Interviewer: A lysine midway along a short, lysine-rich strand marks this site on a CopG family transcriptional regulator from Myxococcota. Our binder is an antibody Fv.

The target is: MAKFKIKPPKSLRGRLKDVAKQHDFGSESALVEHFVTRGLKVYGAPEDAPLGDQVEHVVEDQGYSSADELIEHLLLRGLRAYEEAEDDPAKLEERLRGLGYID

The starting Fv is: VH: EVQLVESGGGVVQPGRSLRLSCAASGFTFSKFGMHWVRQAPGKGLEWVAVIYRDSSYKYYADSVKGRFTISRDNSKSTLYLQMNNLRAEDTAVYYCARDLYERVFVTDPGGLDLDYWGQGTLVTVSS VL: QSVLTQPPSVSAAPGQKVTISCSGSSSNIGDNDVSWYQQLPGTAPKLLIYDNSKRASGIPDRFSGSKSGTSATLGITGLQTGDEADYYCGTEDDDLDVNVFGGGTKLTVL

The predicted pose of the binder on its target:
Amino acid sequence: MAKFKIKPPKSLRGRLKDVAKQHDFGSESALVEHFVTRGLKVYGAPEDAPLGDQVEHVVEDQGYSSADELIEHLLLRGLRAYEEAEDDPAKLEERLRGLGYID
Amino acid sequence: EVQLVESGGGVVQPGRSLRLSCAASGFTFSKFGMHWVRQAPGKGLEWVAVIYRDSSYKYYADSVKGRFTISRDNSKSTLYLQMNNLRAEDTAVYYCARDLYERVFVTDPGGLDLDYWGQGTLVTVSS
Amino acid sequence: QSVLTQPPSVSAAPGQKVTISCSGSSSNIGDNDVSWYQQLPGTAPKLLIYDNSKRASGIPDRFSGSKSGTSATLGITGLQTGDEADYYCGTEDDDLDVNVFGGGTKLTVL
């Protein structure tokens, strides 16, 4: 029974907490899951595979040096999308859609 | 059935070395991070060390850094603790324990989620 | 002394409820998940709670866990004489880069 956990890098935790609070995510963990799950989908991970297998697939397919590198990239990508929207809901929605975080 | 069995404890003089072993069975040992935890007589639990499933990362409590080395042999399903320059304060029951999580992203000590424990082996450091 | 502070002891009668606190800081309980362990006299510890509030396999629902801010709480309802044990919280400390246990709490069922 394999269990996997995503623990964000220490340097990103404050930003993740701020974005989660500002944009009404239930928790930092919910936001992290959102960024990783949607990011893996953008890179074509098999959606019905376990999370660990999805991560390994994208690492190999996209040429990341490690799972940690991929996870950090996905979190930074999501953080920047929210932070660069400057509290403009229309700008945020357009950016999120373009990056694959929303349909 | 998951089993962890520690061995190698005993009475040693201060300054000497001892190597503990933990034999694992009932699960795929190579998929799990493993920990050592100790408990001095009449005292609480003290985390000692962790080793990741492929030995890629090892972390130690400050009280044992530079003296203890955690290692594993996945082909033998065995965890080890090499204890050098032993001190009286190292006297304890030493437990091996399995981390519940196979993988934690991103890499760090990984936290404490120890779902299976051995019965422990007693190390007594006495002159 | 552990960076996680627990009361040294608590007691209550059979059938009652107790809570056991674990106080830490932002670098440990604040930013990291907490687990709880039961150690019956003369035995190895056993995992009760992980990820703050999830019960380990085989643990009855009268054991519960929660976390708020830099504190965690283990709750035990319907106390039984068999619950008499030492209880430990555990988590990671991000600043020290180590894992830590609390000092332990002896539960006496009177």

What surrounds that lysine?

Designer: It is K5, in the strand running from K3 to K7, with helices nearby. Numbering is sequential along each chain; binder residues carry VH or VL, and the rest are the target's. Every structure and change in binding here comes from computation, not measurement.

Interviewer: We begin with VH Y101F and VH V104W, in CDR-H3. The tyrosine rests on K3, F4 and K5; the valine grazes K5 and K7. Does binding improve, suffer or hold?

Designer: It likely improves, so this becomes the parent sequence. VH F101 keeps the same partners. VH W104 hydrogen-bonds to K5 through the backbone and packs against I6, G52, V55, A67 and I71. Filling that hydrophobic hollow plausibly helps, though neither substitution is tested alone.

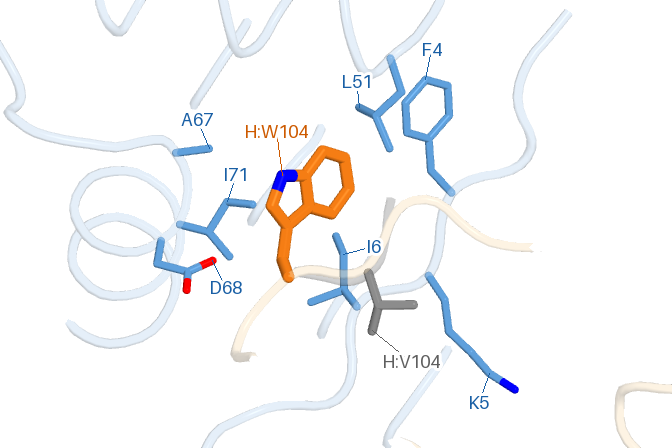
VH V104W beside K5, I6, A67 and I71, with the old side chain gray, the new one orange and target residues blue. The close-ups each come from a single predicted structure, whose polar contacts are dashed; the discussion ignores those that don't recur across predictions.

Interviewer: Next are VH E102V, VH R103D and VL Y50W. The glutamate touches A2 and F4 and pairs its backbone with K3 and K5, the arginine sits near like-charged K5, and the framework tyrosine leans on K3. Tighter, looser or the same?

Designer: Much looser, by prediction. No reliable bound structure emerges, so contacts cannot identify the cause.

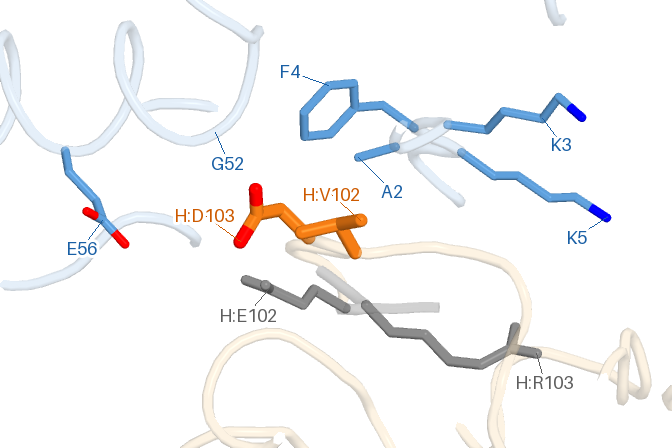
VH E102V and VH R103D near K3, F4, K5 and E56.

Interviewer: Take VH W104N with VH F105W. The tryptophan fills the hollow; the phenylalanine covers I6, K7, P9, D68, I71 and E72. Would this outperform the parent sequence?

Designer: No, it is predicted to underperform badly, and its placement is uncertain. A small, polar asparagine probably suits the hollow poorly, but the bulkier neighbour could also contribute.

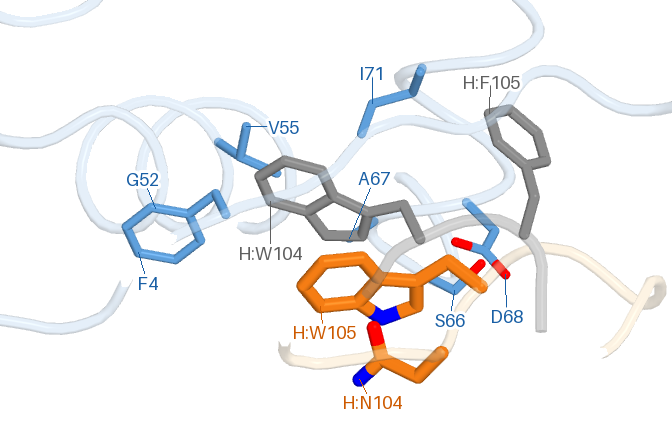
VH W104N and VH F105W, laid onto the earlier design's pose, near V55, A67, D68 and I71.

Interviewer: How would you classify VH F101L with VL Y50D? The phenylalanine lies along K3 to K5, and the tyrosine meets K3.

Designer: Strongly detrimental in the model, with no dependable pose. Removing both rings may leave the strand poorly supported.

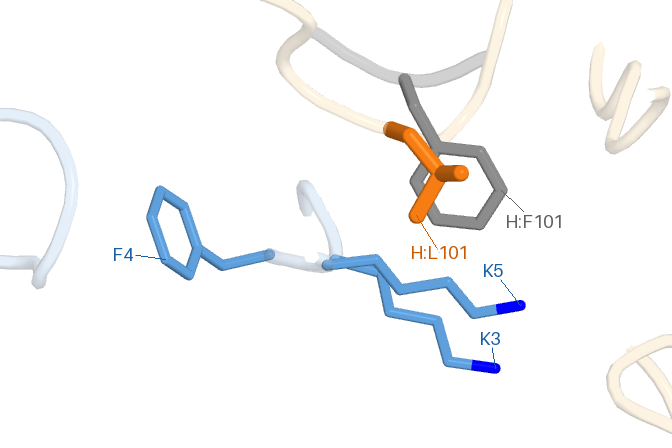
VH F101L beside K3, F4 and K5.

Interviewer: VH F32Y changes a CDR-H1 residue with no lasting contact, and VH E102I replaces the glutamate paired with the strand. Does binding go up?

Designer: Yes, predicted binding goes up, and both are kept. VH Y32 brushes A2, while VH I102 retains the backbone bonds and F4 contact. VH R103 now packs against K5, though VL N32 loses a hydrogen bond to K7. Isoleucine favors strand geometry and complements the nonpolar F4, which may explain the gain.

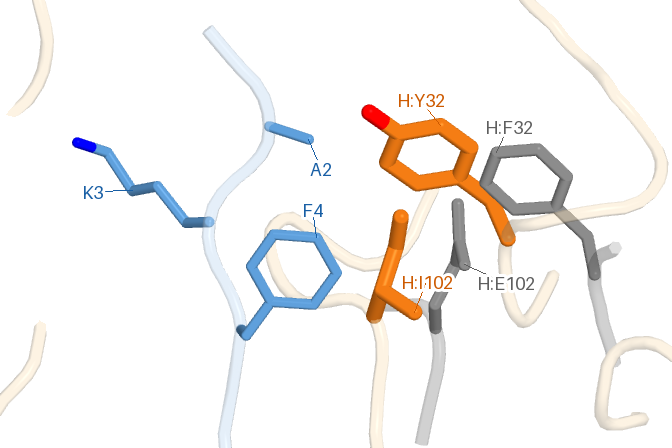
VH E102I and VH F32Y near A2, K3 and F4.

Interviewer: Now VH Y32F, VL D33G and VL D97R. The tyrosine skims A2, the first aspartate forms a salt bridge with K5, and the second just reaches K10. Stronger or weaker?

Designer: Predicted to be far weaker. None of the replacements holds a contact, and VH W104 loses touch with L51. Removing K5's charge partner is a plausible cause, as is adding arginine near a basic surface.

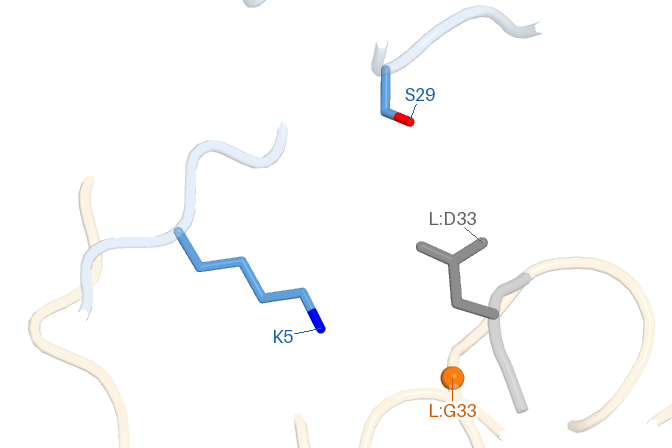
VL D33G near K5 and S29.

Interviewer: VH D108S replaces an aspartate bridging to K7 and R13, and VL Y50S replaces the ring against K3. What is your estimate?

Designer: Binding likely holds about level, and the parent sequence stays. Both serines make little or no contact, and VH R103 stops packing on K5. However, VH D113 gains a salt bridge to K5, and VL D31 and VL N32 hydrogen-bond to R13 and K7 respectively. These may compensate, so neither original side chain looks indispensable.

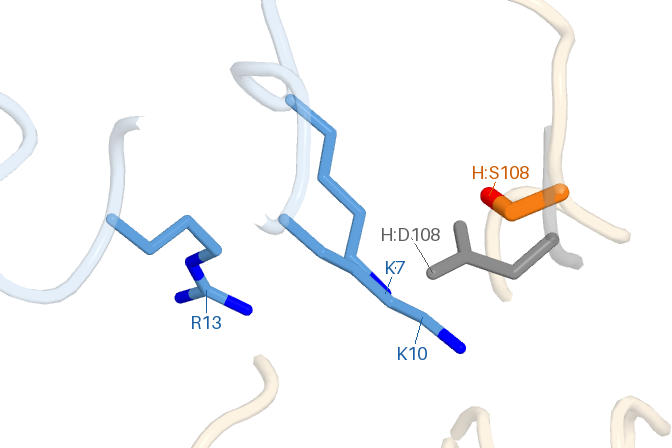
VH D108S near K7, K10 and R13.

Interviewer: What is the verdict on VH I102L with VL D51A? The isoleucine pairs with the strand and touches F4; the CDR-L2 aspartate forms a salt bridge with K5.

Designer: Far looser, as modelled. Leucine keeps the backbone bonds but packs on A2 instead of F4, and alanine contacts nothing steadily. Again a loss accompanies removing an acid from K5, although the altered packing could matter too.

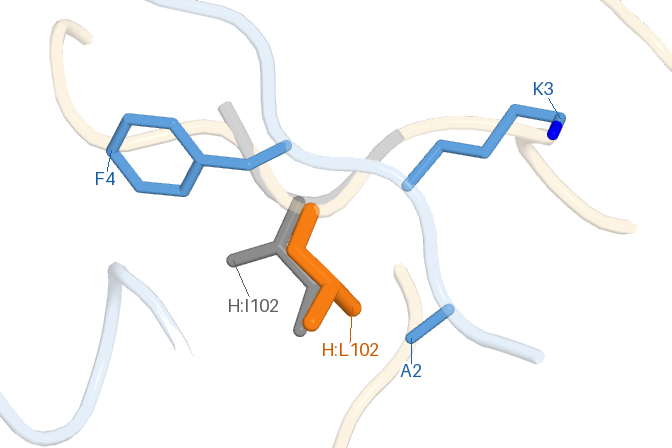
VH I102L beside A2, K3 and F4.

Interviewer: Consider VH F105L and VL D94E. The phenylalanine spans I6, K7, P9 and the helix at D68, I71 and E72; the CDR-L3 aspartate bridges to K7. Does this outperform the parent sequence?

Designer: Yes, it is predicted to, and both carry forward. Glutamate preserves the K7 bridge. Leucine touches only the three helix residues, with a backbone hydrogen bond to D68. It may sit more comfortably there, but the contacts don't clearly explain the gain.

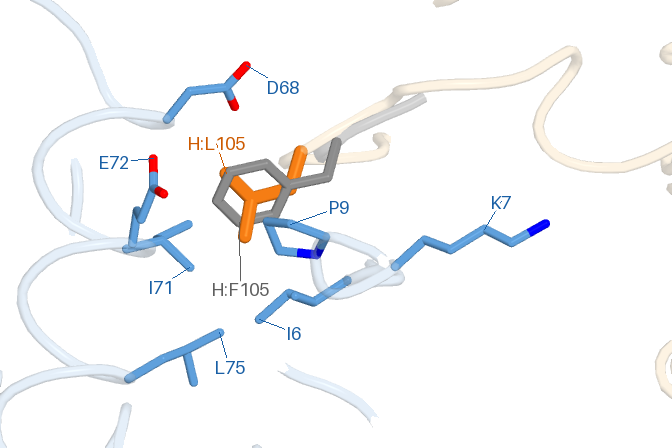
VH F105L among I6, P9, D68, I71 and E72.

Interviewer: Then come VH L105M, replacing that leucine on the helix, and VL N32D, replacing an asparagine that grazes K7. Enhancing, neutral or detrimental?

Designer: Detrimental, by prediction. Methionine reaches P9 and keeps the backbone bond but stops packing on D68, while the aspartate bridges to K7. The new bridge is apparently not enough; perhaps flexible methionine fits less snugly.

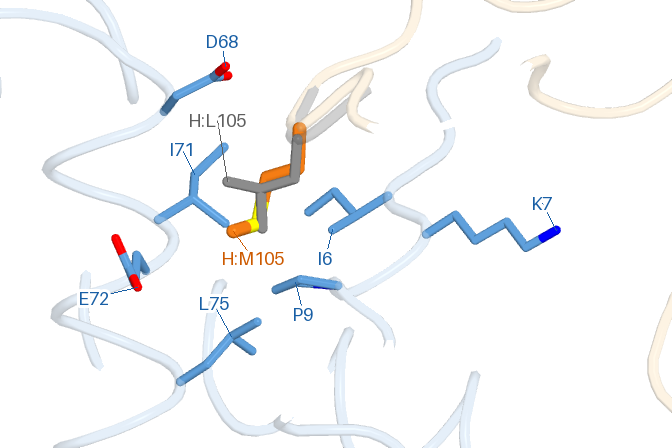
VH L105M near P9, D68, I71 and E72.

Interviewer: VH F101Y, VH I102E and VH W104V restore starting residues. The current three grip the strand, and the tryptophan also fills the hollow. Is binding better?

Designer: No, computed binding is much worse. Tyrosine keeps the same contacts, but glutamate lies near like-charged E56. Valine loses I6, L51, G52, V55 and a backbone bond to K7. An emptier hollow and charge repulsion probably outweigh new VL contacts with K7 and K10.

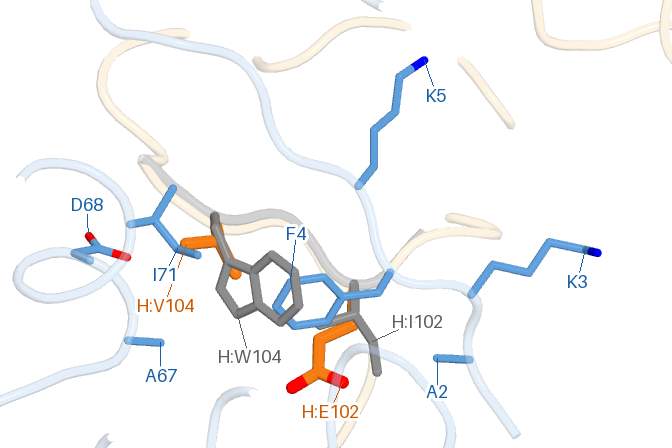
VH W104V and VH I102E near F4, K5, A67 and I71.

Interviewer: Here are VH V106S, VL N32D and VL S53N. The valine and serine have no regular contact, and the asparagine only brushes K7. Do they strengthen or weaken binding?

Designer: They are predicted to strengthen it, giving a new parent sequence. Only VH S106 touches the target, faintly, at K7. Elsewhere, salt bridges form from VH K31 to D53 and VH R53 to D68, while VL E92 and VL E94 lose theirs to K7 and VH W104 leaves A67. The benefit may be indirect, through a shift toward the acidic helices.

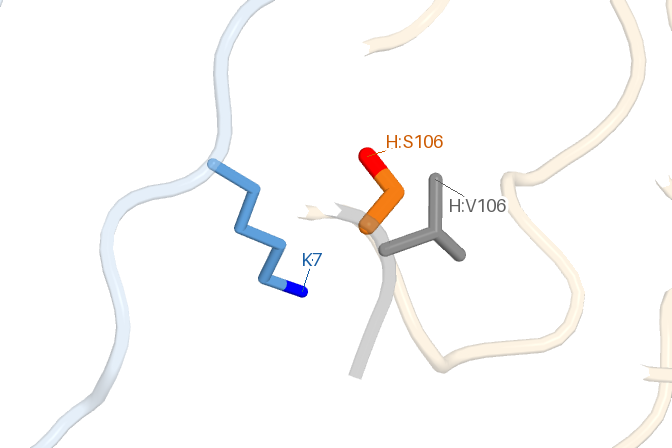
VH V106S beside K7.

Interviewer: Try VH R53Y, VH I102M and VH L105Y. The CDR-H2 arginine bridges to D68, the isoleucine pairs with the strand, and the leucine rests on the helix. Your estimate?

Designer: Likely a large impairment. VH Y53 loses the bridge, while methionine keeps isoleucine's contacts. VH Y105 spreads onto I6, P8, P9 and L75, and salt bridges appear elsewhere to K7 and R13. More contact need not mean better fit; the missing D68 bridge or the ring's bulk may be costly.

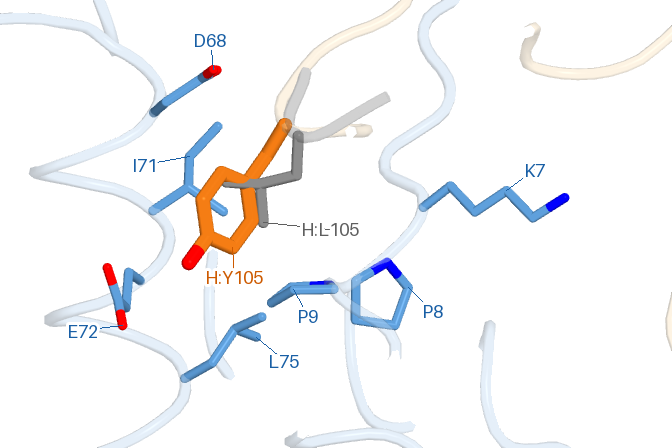
VH L105Y among P8, P9, D68, I71 and L75.

Interviewer: And VH I102P with VH L105I? The old residues hydrogen-bond through their backbones, the first to K3 and K5, the second to D68.

Designer: Much looser is the prediction, with no trustworthy complex. Proline lacks a backbone amide hydrogen, so it probably disrupts strand pairing, though the other substitution may contribute.

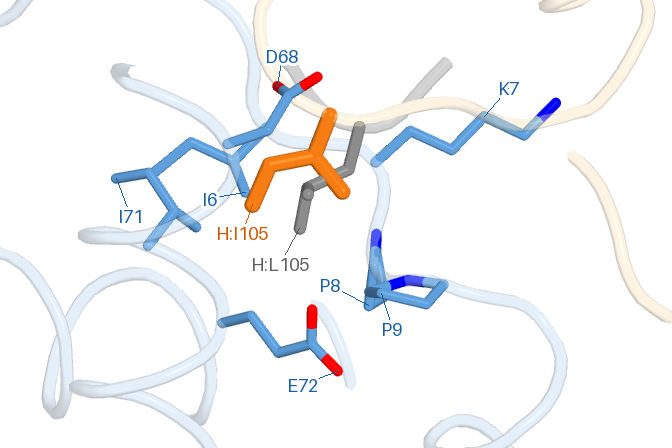
VH L105I near P9, D68, I71 and E72.

Interviewer: Suppose we combine VH L105I, VH S106G and VL Y50D. Leucine meets the helix, serine grazes K7, and tyrosine touches K3. Would that beat the parent sequence?

Designer: No, it is expected to fall far short, again without a settled pose. Isoleucine's branching near the backbone may fit poorly here, and glycine may loosen the loop. But VL Y50D also features in an earlier large loss, so the cause remains open.

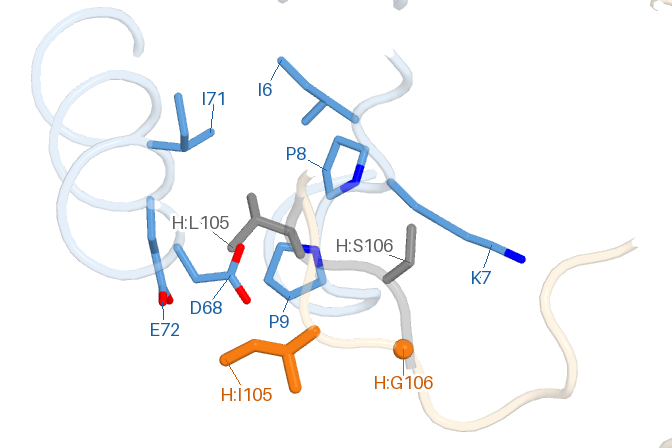
VH L105I and VH S106G, laid onto the earlier design's pose, near K7, D68, I71 and E72.

Interviewer: How do you classify VH L100M with VH R103N? The leucine contacts K3; the arginine lies against K5 despite their shared charge.

Designer: Severely detrimental, by prediction. Methionine still meets K3, but asparagine only skims K5 and D68. The bridge from VH K31 to D53 and the contact of VH F101 with F4 disappear, although VH D113 gains a bridge to K5. Arginine's long side chain may provide packing worth the repulsion.

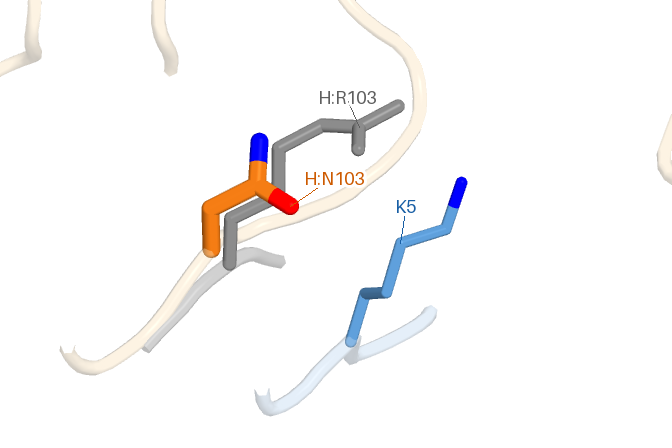
VH R103N beside K5.

Interviewer: Which design comes out best overall?

Designer: The one from round twelve, with a confidently modelled interface and far better predicted binding than the start. It carries F32Y, Y101F, E102I, V104W, F105L and V106S in VH, and N32D, S53N and D94E in VL.

Its sequence is: VH: EVQLVESGGGVVQPGRSLRLSCAASGFTFSKYGMHWVRQAPGKGLEWVAVIYRDSSYKYYADSVKGRFTISRDNSKSTLYLQMNNLRAEDTAVYYCARDLFIRWLSTDPGGLDLDYWGQGTLVTVSS VL: QSVLTQPPSVSAAPGQKVTISCSGSSSNIGDDDVSWYQQLPGTAPKLLIYDNNKRASGIPDRFSGSKSGTSATLGITGLQTGDEADYYCGTEDEDLDVNVFGGGTKLTVL

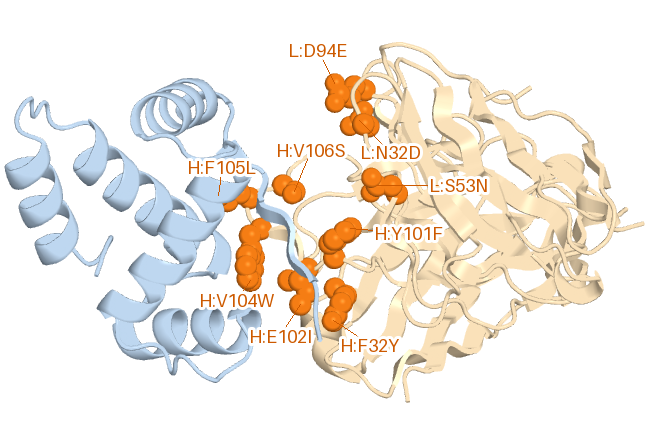
The whole final complex, target pale blue and binder pale orange, with side chains that differ from the start as orange spheres.

Interviewer: So what does this target want?

Designer: The predictions favor a CDR-H3 that pairs with the K3 to K7 strand: an aromatic ring at VH 101, isoleucine at VH 102, tryptophan filling the hollow at VH 104, and leucine against the helix at VH 105, with VH L100 and VH R103 retained. They also favor acids at VL 33 and VL 51 for K5, and basic residues at VH 31 and VH 53 for D53, E56 and D68. Salt bridges to K7 look more negotiable.

Since the substitutions come in groups, these preferences are inferences. They argue against shrinking VH W104, putting proline or glutamate at VH 102, and stripping K5 of its acidic partners.